# Shaping a minibinder against a bacterial archease

The starting design is a helical minibinder of 85 residues, and its target is a bacterial archease.

Target sequence: MDKQEQTQPSPDTAARPATAHAAVQPRWEHFEHKADIGVRGIGPSIESAFEQAALALVAVCTDPARVRPVVQVELQCAAPTPELLLVEWLNALIFEMATRKMLFSRFSVQIDDQKLRATVWGEPIDVARHEPAVEVKGATYAELVVQRAADGAWVAQCVVDV

Starting binder: QDDEEEFYEEFIEFLEEYRDEFDEEDFEETLRILREQFDGDDETRRELKLMLAFFRWHRDNGDDNDFDRFKKKFLRALRRILLRR

Predicted starting complex, target first:
């Protein structure tokens, strides 16, 4: 009811200051890289950052908000490092979208050492609703970063070839 | 300088070890481009190191079909990195 006084709730009440990742809001970004597009996921965990990187990837092709998350697909991949695992993750999604003729808008990622398992949700491409723009050809190693920033946020990013 | 030249020489020697695994025309074209990138920047060198590590991992951990599929994509990905510059 009283929402007009959102000036600043007290930050020192019952907060968990030692758990900074709980304050990190998952988000994705694009960044420019010559004729191609960089995709970046940010989140409180490496899994969340990978989920956001996948949203960034889909956002190259369409508006993810226009993709209904109604058909479930499971996938997995593996790689020796988190950076290479990100590239495998994005390339697996590109492969699935191309071969199934689907777009995805929801992702649940689990990472255990060198292995990634995911459930992803989407639907078959509908040209009228999705207005797909460009097909991504592949994730590359350019600008490839997977790291935990000083504020506790995980960042997962690379350039994708369009 | 000398470390950069040494890296590219090592990378070329690695590729030569696997020459027979690739299409000859694609392989020779890739080597030509790689030698022209002798003074490549730090970003390119980092990307090549990642590609080398991933190649070795697939060789050691993939089954024969996974490795064959990876090899077919490898030279194309490498040339894309080199020709971007």
């Amino acid at each position: 009811m009283d929402k007009q006084e959102q000036t600043q709730p007290s930050p020192d009440t019952a907060a968990r200051p030692a758990t900074a990742h709980a304050a990190v809001q998952p988000r994705w970004e694009h960044f420019e890289h010559k004729a191609d597009i960089g995709v970046r996921g940010i989140g409180p965990s490496i899994e969340s950052a990978f989920e956001q990187a996948a949203l960034a990837l889909v956002a190259v092709c369409t508006d993810p908000a226009r993709v209904r998350p109604v058909v479930q697909v499971e996938l997995q991949c593996a790689a020796p490092t988190p950076e290479l695992l990100l590239v495998e993750w994005l390339n697996a999604l590109i492969f699935e979208m191309a071969t199934r003729k689907m777009l995805f808008s929801r992702f649940s990622v689990q990472i255990d050492d060198q292995k990634l398992r995911a459930t992803v949700w989407g639907e078959p491409i509908d040209v009228a609703r999705h207005e797909p723009a460009v097909e991504v050809k592949g994730a590359t190693y350019a600008e490839l970063v997977v790291q935990r920033a000083a504020d506790g946020a995980w960042v997962a990013q690379c350039v994708v070839d369009v | 300088q000398d470390d950069e030249e040494e890296f590219y020489e090592e990378f070329i020697e690695f590729l030569e070890e696997y020459r027979d695994e690739f299409d000859e025309e694609d392989f020779e074209e890739t080597l030509r481009i790689l030698r022209e990138q002798f003074d490549g920047d730090d970003e390119t060198r980092r990307e090549l190191k990642l590609m080398l590590a991933f190649f070795r991992w697939h060789r050691d951990n993939g089954d024969d079909n996974d490795f064959d599929r990876f090899k077919k994509k490898f030279l194309r990905a490498l040339r894309r990195i080199l020709l971007r510059r």

All structures and binding effects here come from computation, not experiment.

The binder sits mainly on its third helix. Its Arg46, Glu47 and Met51 meet the target loop running from Tyr141 to Leu144, while its Phe54 and Trp57 cover a patch around the target's Ala79 and Pro80. From the fourth helix, binder Arg80 forms salt bridges with the target's Asp36 and Asp161.

Each design mutates the best binder so far, which we call the reference, and is compared with it.

## 1. Position 42

We begin with proline in place of Asp42, a third-helix residue with no steady hold on the target. The mutation leaves predicted affinity about where it was. Proline makes no lasting contact either, and the starting design remains the reference.

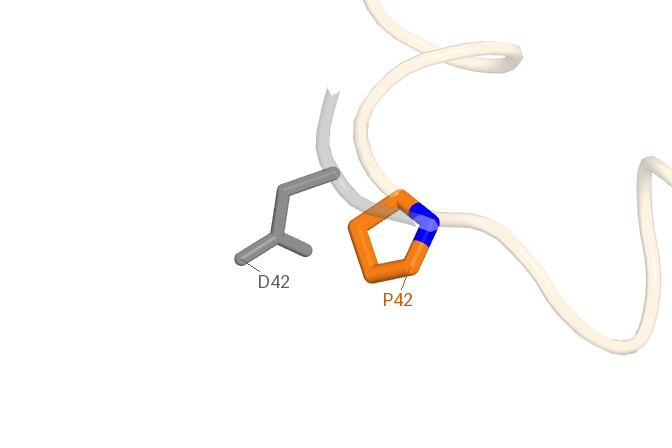
Proline in place of Asp42, with no target residue near enough to draw; close-ups show old side chains in gray, new ones in orange and target residues in blue. Dashes in these pictures mark polar contacts in a single prediction; the text goes by what most predictions agree on, which may be fewer bonds.

## 2. Position 20

This design has glutamate in place of Asp20, which lies in the first helix and has no regular partner on the target. It is predicted to bind about as tightly as the reference. The longer side chain keeps the charge and still finds no partner, so it is not carried forward.

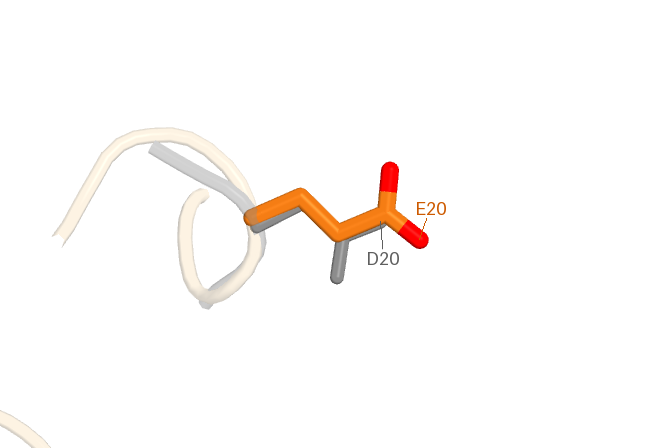
Glutamate in place of Asp20, with the old binder laid onto the new pose and no target residue in range.

## 3. Positions 47 and 50

The third helix gets lysine in place of Glu47 and phenylalanine in place of Leu50. Glu47 rests against the target's Tyr141 and Ala142 and hydrogen-bonds to the Ala142 backbone, while Leu50 grazes the target's Leu84 and Leu144.

Next to the reference, predicted binding is far worse. The binder no longer settles into a reliable position, so there are no new contacts to read. The reversed charge, the added bulk or both could be responsible. Neither mutation stays.

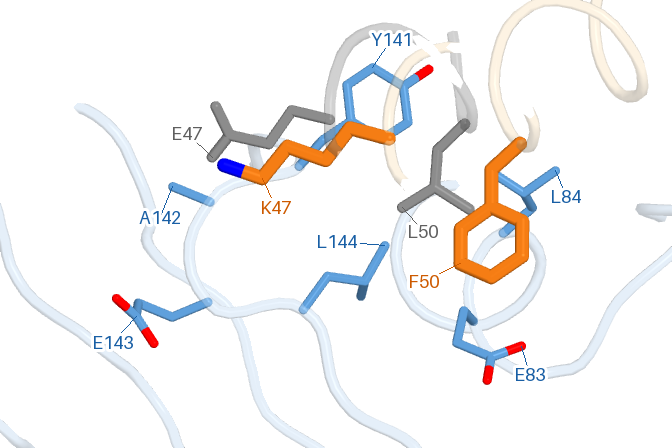
Lysine in place of Glu47 and phenylalanine in place of Leu50, beside target Glu83, Leu84 and Tyr141 through Leu144.

## 4. Position 54

Next comes histidine in place of Phe54, whose ring lies against the target's Ala79, Pro80, Leu84 and Glu88. This binder is computed to bind far more strongly and becomes the reference.

His54 nestles among the target's Leu84, Val87, Glu88 and Tyr141, hydrogen-bonding to Glu88 and Tyr141. The binder's His58 also gains a hydrogen bond to Glu88, though its Glu47 loses the one to Ala142. Histidine probably suits this partly polar site because it keeps a flat ring while adding nitrogens that can bond.

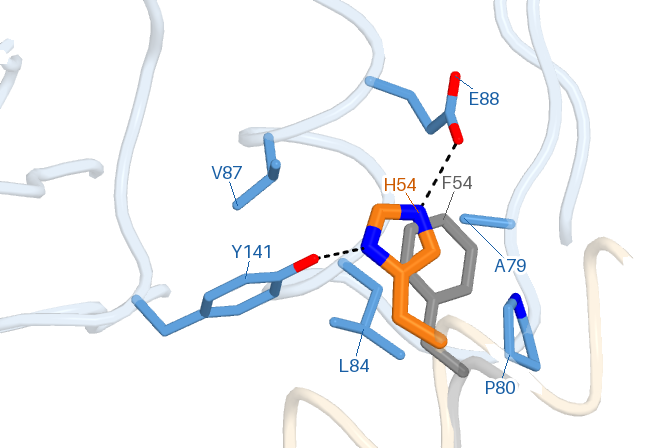
Histidine in place of Phe54, among target Ala79, Pro80, Leu84, Val87, Glu88 and Tyr141.

## 5. Position 54

Now we try arginine in place of His54, the residue bonded to the target's Glu88 and Tyr141. Predicted affinity drops sharply, and no trustworthy bound arrangement emerges. Arginine could in principle pair with Glu88, but its long, flexible chain probably fits poorly where a compact ring sat. Histidine stays.

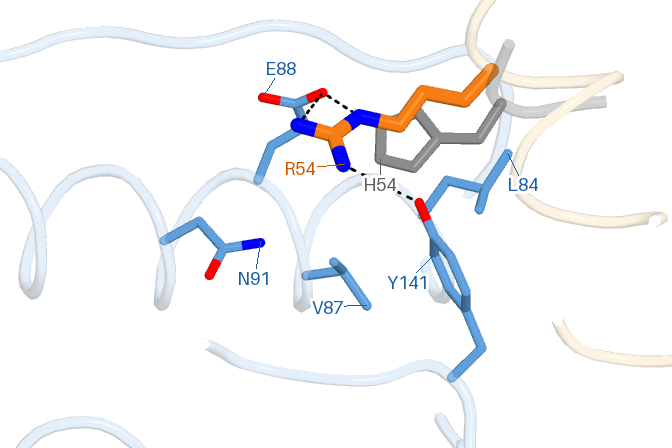
Arginine in place of His54, near target Leu84, Val87, Glu88, Asn91 and Tyr141.

## 6. Position 84

The binder's tail gets tyrosine in place of Arg84, whose positive charge sits near that of the target's Lys34. The mutation leaves modelled affinity essentially unchanged. Tyrosine removes the like-charge pairing but makes no steady contact, suggesting that the repulsion costs little. The reference stands.

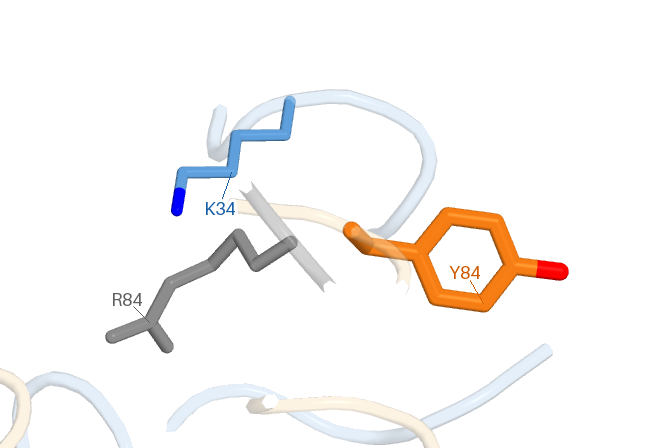
Tyrosine in place of Arg84, with target Lys34.

## 7. Positions 50 and 73

This design combines glutamine in place of Leu50 with methionine in place of Lys73. Leu50 now lies against the target's Leu84, Tyr141 and Leu144, and Lys73, in the fourth helix, just brushes the target's Asn91. The variant is expected to bind about as tightly as the reference.

Gln50 keeps only Leu84, while Met73 reaches Tyr141. Binder Arg46 loses its hydrogen bond to the Leu144 backbone, and binder Arg80 no longer packs against Asp161. Gains and losses may cancel, and neither mutation is kept.

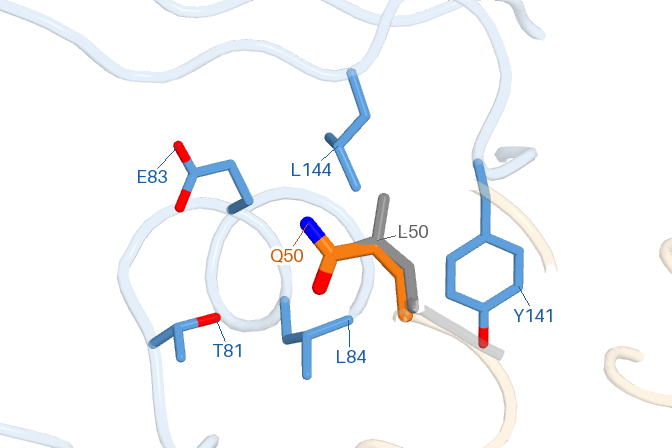
Glutamine in place of Leu50, near target Thr81, Glu83, Leu84, Tyr141 and Leu144.

## 8. Positions 51 and 84

Here we have alanine in place of Met51, which leans on the target's Tyr141, and lysine in place of Arg84, near the target's Lys34. Predicted binding is better, and this design becomes the reference.

Ala51 still touches Tyr141, and Lys84 makes a backbone hydrogen bond with Lys34. A small side chain may let the helix sit snugly against the tyrosine, or the tail may be better anchored. The mutations arrive together, so neither can take the credit.

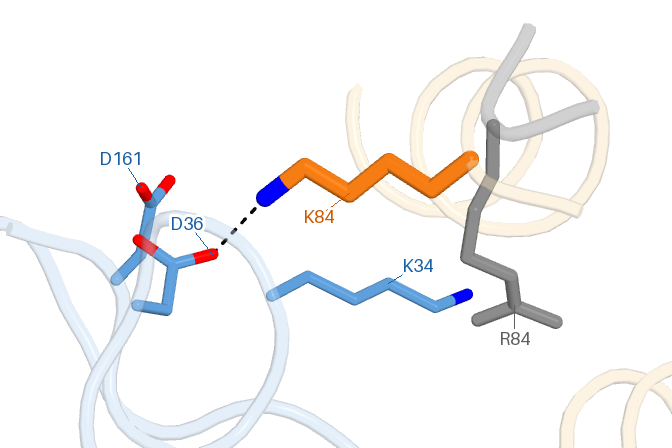
Lysine in place of Arg84, with target Lys34, Asp36 and Asp161.

## 9. Positions 47 and 51

Next are methionine in place of Glu47 and tyrosine in place of Ala51. Both old residues touch the target's Tyr141, and Glu47 also touches Ala142. This binder is computed to bind more weakly, so the reference holds.

The new side chains meet the same partners, leaving the contacts with no clear explanation. Tyrosine may crowd Tyr141, or glutamate's charge may be missed.

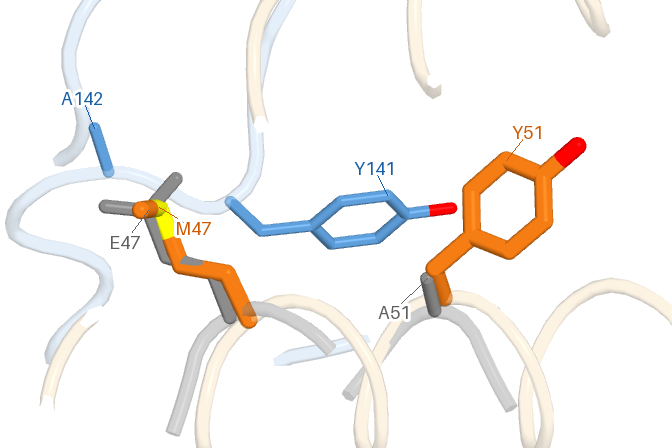
Methionine in place of Glu47 and tyrosine in place of Ala51, beside target Tyr141 and Ala142.

## 10. Position 58

This design has asparagine in place of His58, the third-helix residue that hydrogen-bonds to the target's Glu88. Predicted affinity is about the same. Asparagine preserves the bond, and binder Arg69 picks up contact with the target's Phe95. A hydrogen-bond donor seems to be enough here, with or without a ring. The reference keeps His58.

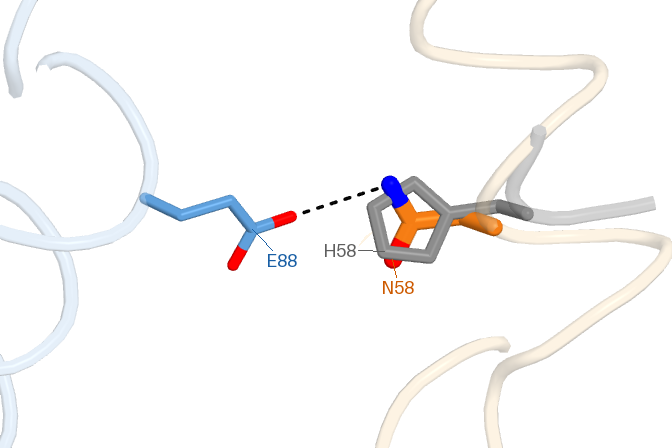
Asparagine in place of His58, with target Glu88.

## 11. Position 85

At the binder's very end, we put alanine in place of Arg85, which only skims the target's Lys34. The mutation makes no real difference to predicted affinity. Alanine skims Lys34 too, so this side chain probably contributes little. The reference is unchanged.

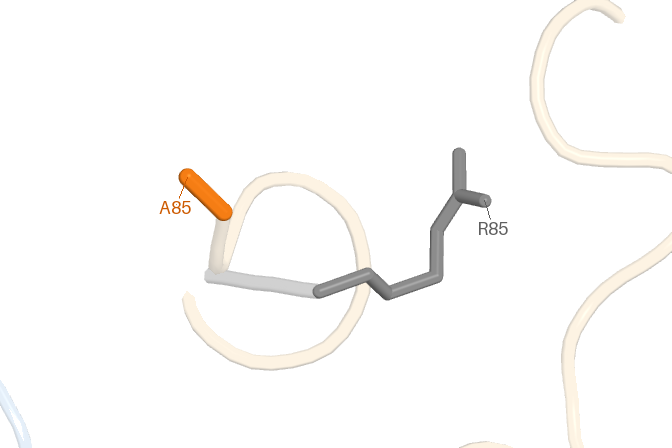
Alanine in place of Arg85, with the old binder laid onto the new pose and no target residue close enough to show.

## 12. Position 42

Proline in place of Asp42 returns, now alongside Ala51, His54 and Lys84. The aspartate still has no steady target contact. This variant is predicted to bind more tightly and becomes the reference.

Proline makes no lasting contact either, so the interface does not explain the gain. It might stiffen the start of the third helix, but since it was neutral in design 1, any benefit seems to depend on the surrounding sequence.

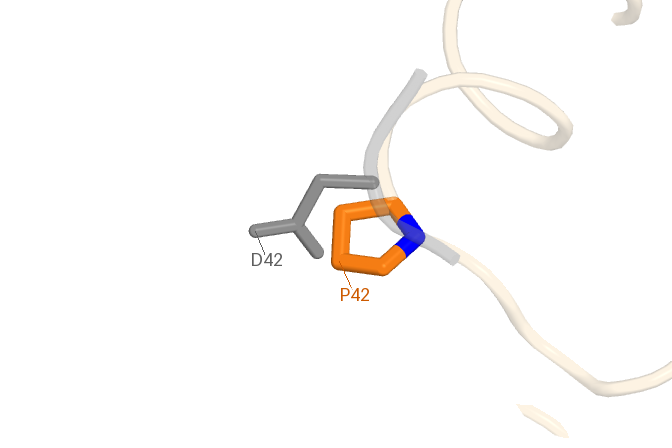
Proline in place of Asp42, with no target residue near enough to draw.

## 13. Positions 50 and 69

This design pairs phenylalanine in place of Leu50 with lysine in place of Arg69. Leu50 touches the target's Tyr141 and Leu144, while Arg69, in the fourth helix, has no consistent partner. The variant and the reference are predicted to bind about equally well.

Phe50 adds contact with the target's Glu83 and Leu84, and Lys69 remains unengaged. The ring apparently fits, which casts suspicion on Lys47 in design 3, although the backgrounds differ. Neither mutation is adopted.

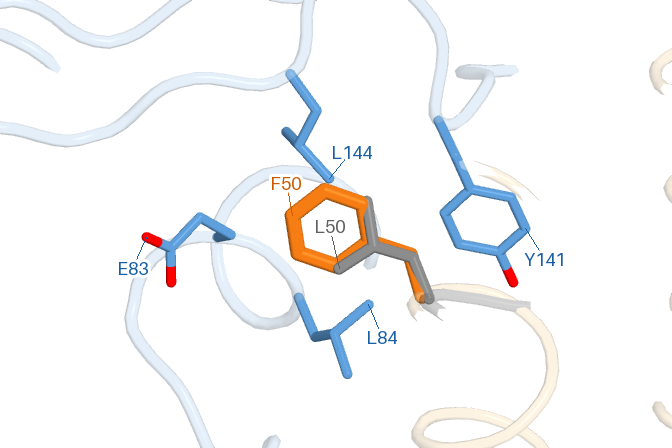
Phenylalanine in place of Leu50, among target Glu83, Leu84, Tyr141 and Leu144.

## 14. Position 81

The fourth helix gets phenylalanine in place of Ile81, which makes only glancing contact with the target's Tyr141. This binder is computed to bind more weakly and is set aside.

Phe81 finds no steady partner, and contacts shift elsewhere. Binder Phe74 meets Tyr141 and binder Lys84 forms a salt bridge with Asp161, but binder Arg80 approaches the like-charged Lys137. Binder Leu50 loses Leu144, and binder Trp57 loses both Gln114 and its hydrogen bond to the Ala78 backbone. The larger ring may disturb how the helices sit together.

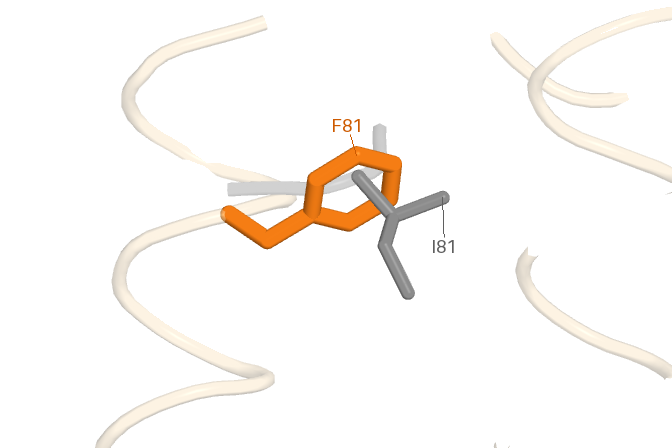
Phenylalanine in place of Ile81, with the old binder laid onto the new pose and no target residue in range.

## 15. Positions 50 and 53

Here phenylalanine in place of Leu50 comes with leucine in place of Ala53. Leu50 contacts the target's Tyr141 and Leu144, and Ala53 lightly touches the target's Leu84. Predicted affinity is reduced, and the reference stays.

Phe50 again adds Glu83 and Leu84, while Leu53 presses against the target's Pro80 and Leu84. Binder Ala77 gains Tyr141, but binder Lys84 loses its backbone bond with Lys34. Because Phe50 was tolerated in design 13, Leu53 is the likelier cause, perhaps by crowding the site alone or together with the ring.

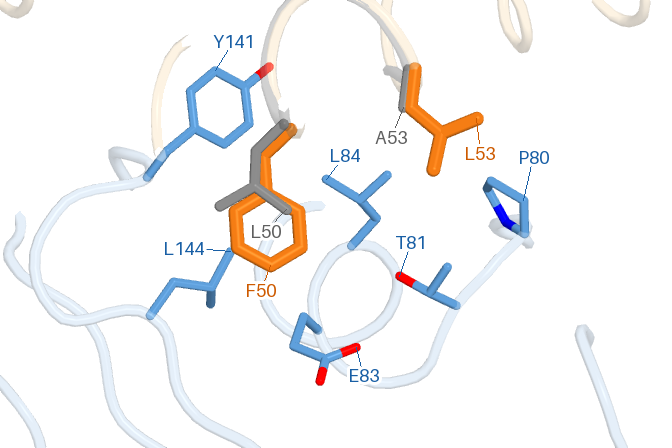
Phenylalanine in place of Leu50 and leucine in place of Ala53, near target Pro80, Glu83, Leu84, Tyr141 and Leu144.

## What this target wants

Design 12 is the best overall, carrying Pro42, Ala51, His54 and Lys84. It has a confidently modelled interface and is predicted to bind far better than the starting design.

Final binder: QDDEEEFYEEFIEFLEEYRDEFDEEDFEETLRILREQFDGDPETRRELKLALAHFRWHRDNGDDNDFDRFKKKFLRALRRILLKR

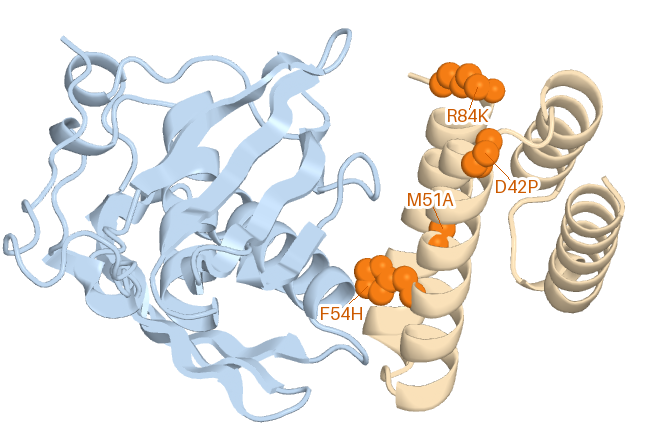
The final complex, with the target in pale blue, the binder in pale orange and side chains that differ from the start as orange spheres.

The predictions favor a compact, hydrogen-bonding ring at binder position 54, where histidine engages the target's Glu88 and Tyr141. Position 58 supports it with a donor for Glu88, either histidine or asparagine. Along the same helix, Arg46 bonds to the Leu144 backbone, and Glu47, Leu50 and a small Ala51 line the Tyr141 loop, with some latitude at 50. The broad ring of Trp57 covers the target's Ala78 through Pro80 and Gln114.

On the fourth helix, the modelled interface uses positive charge: Arg76 and Arg80 pair with the target's Asp161, and Arg80 also with Asp36. Like Arg46 and Trp57, these were never varied, so their importance is inferred from contacts. In the tail, Lys84 adds a backbone bond with the target's Lys34.

The predictions argue against arginine at 54 and phenylalanine at 81. They also suggest caution about replacing Glu47 or enlarging Ala51 or Ala53, though those mutations were tested only in pairs. Touching more of this target does not by itself improve predicted binding; the clearest gain comes from matching a side chain's shape and polarity to its site.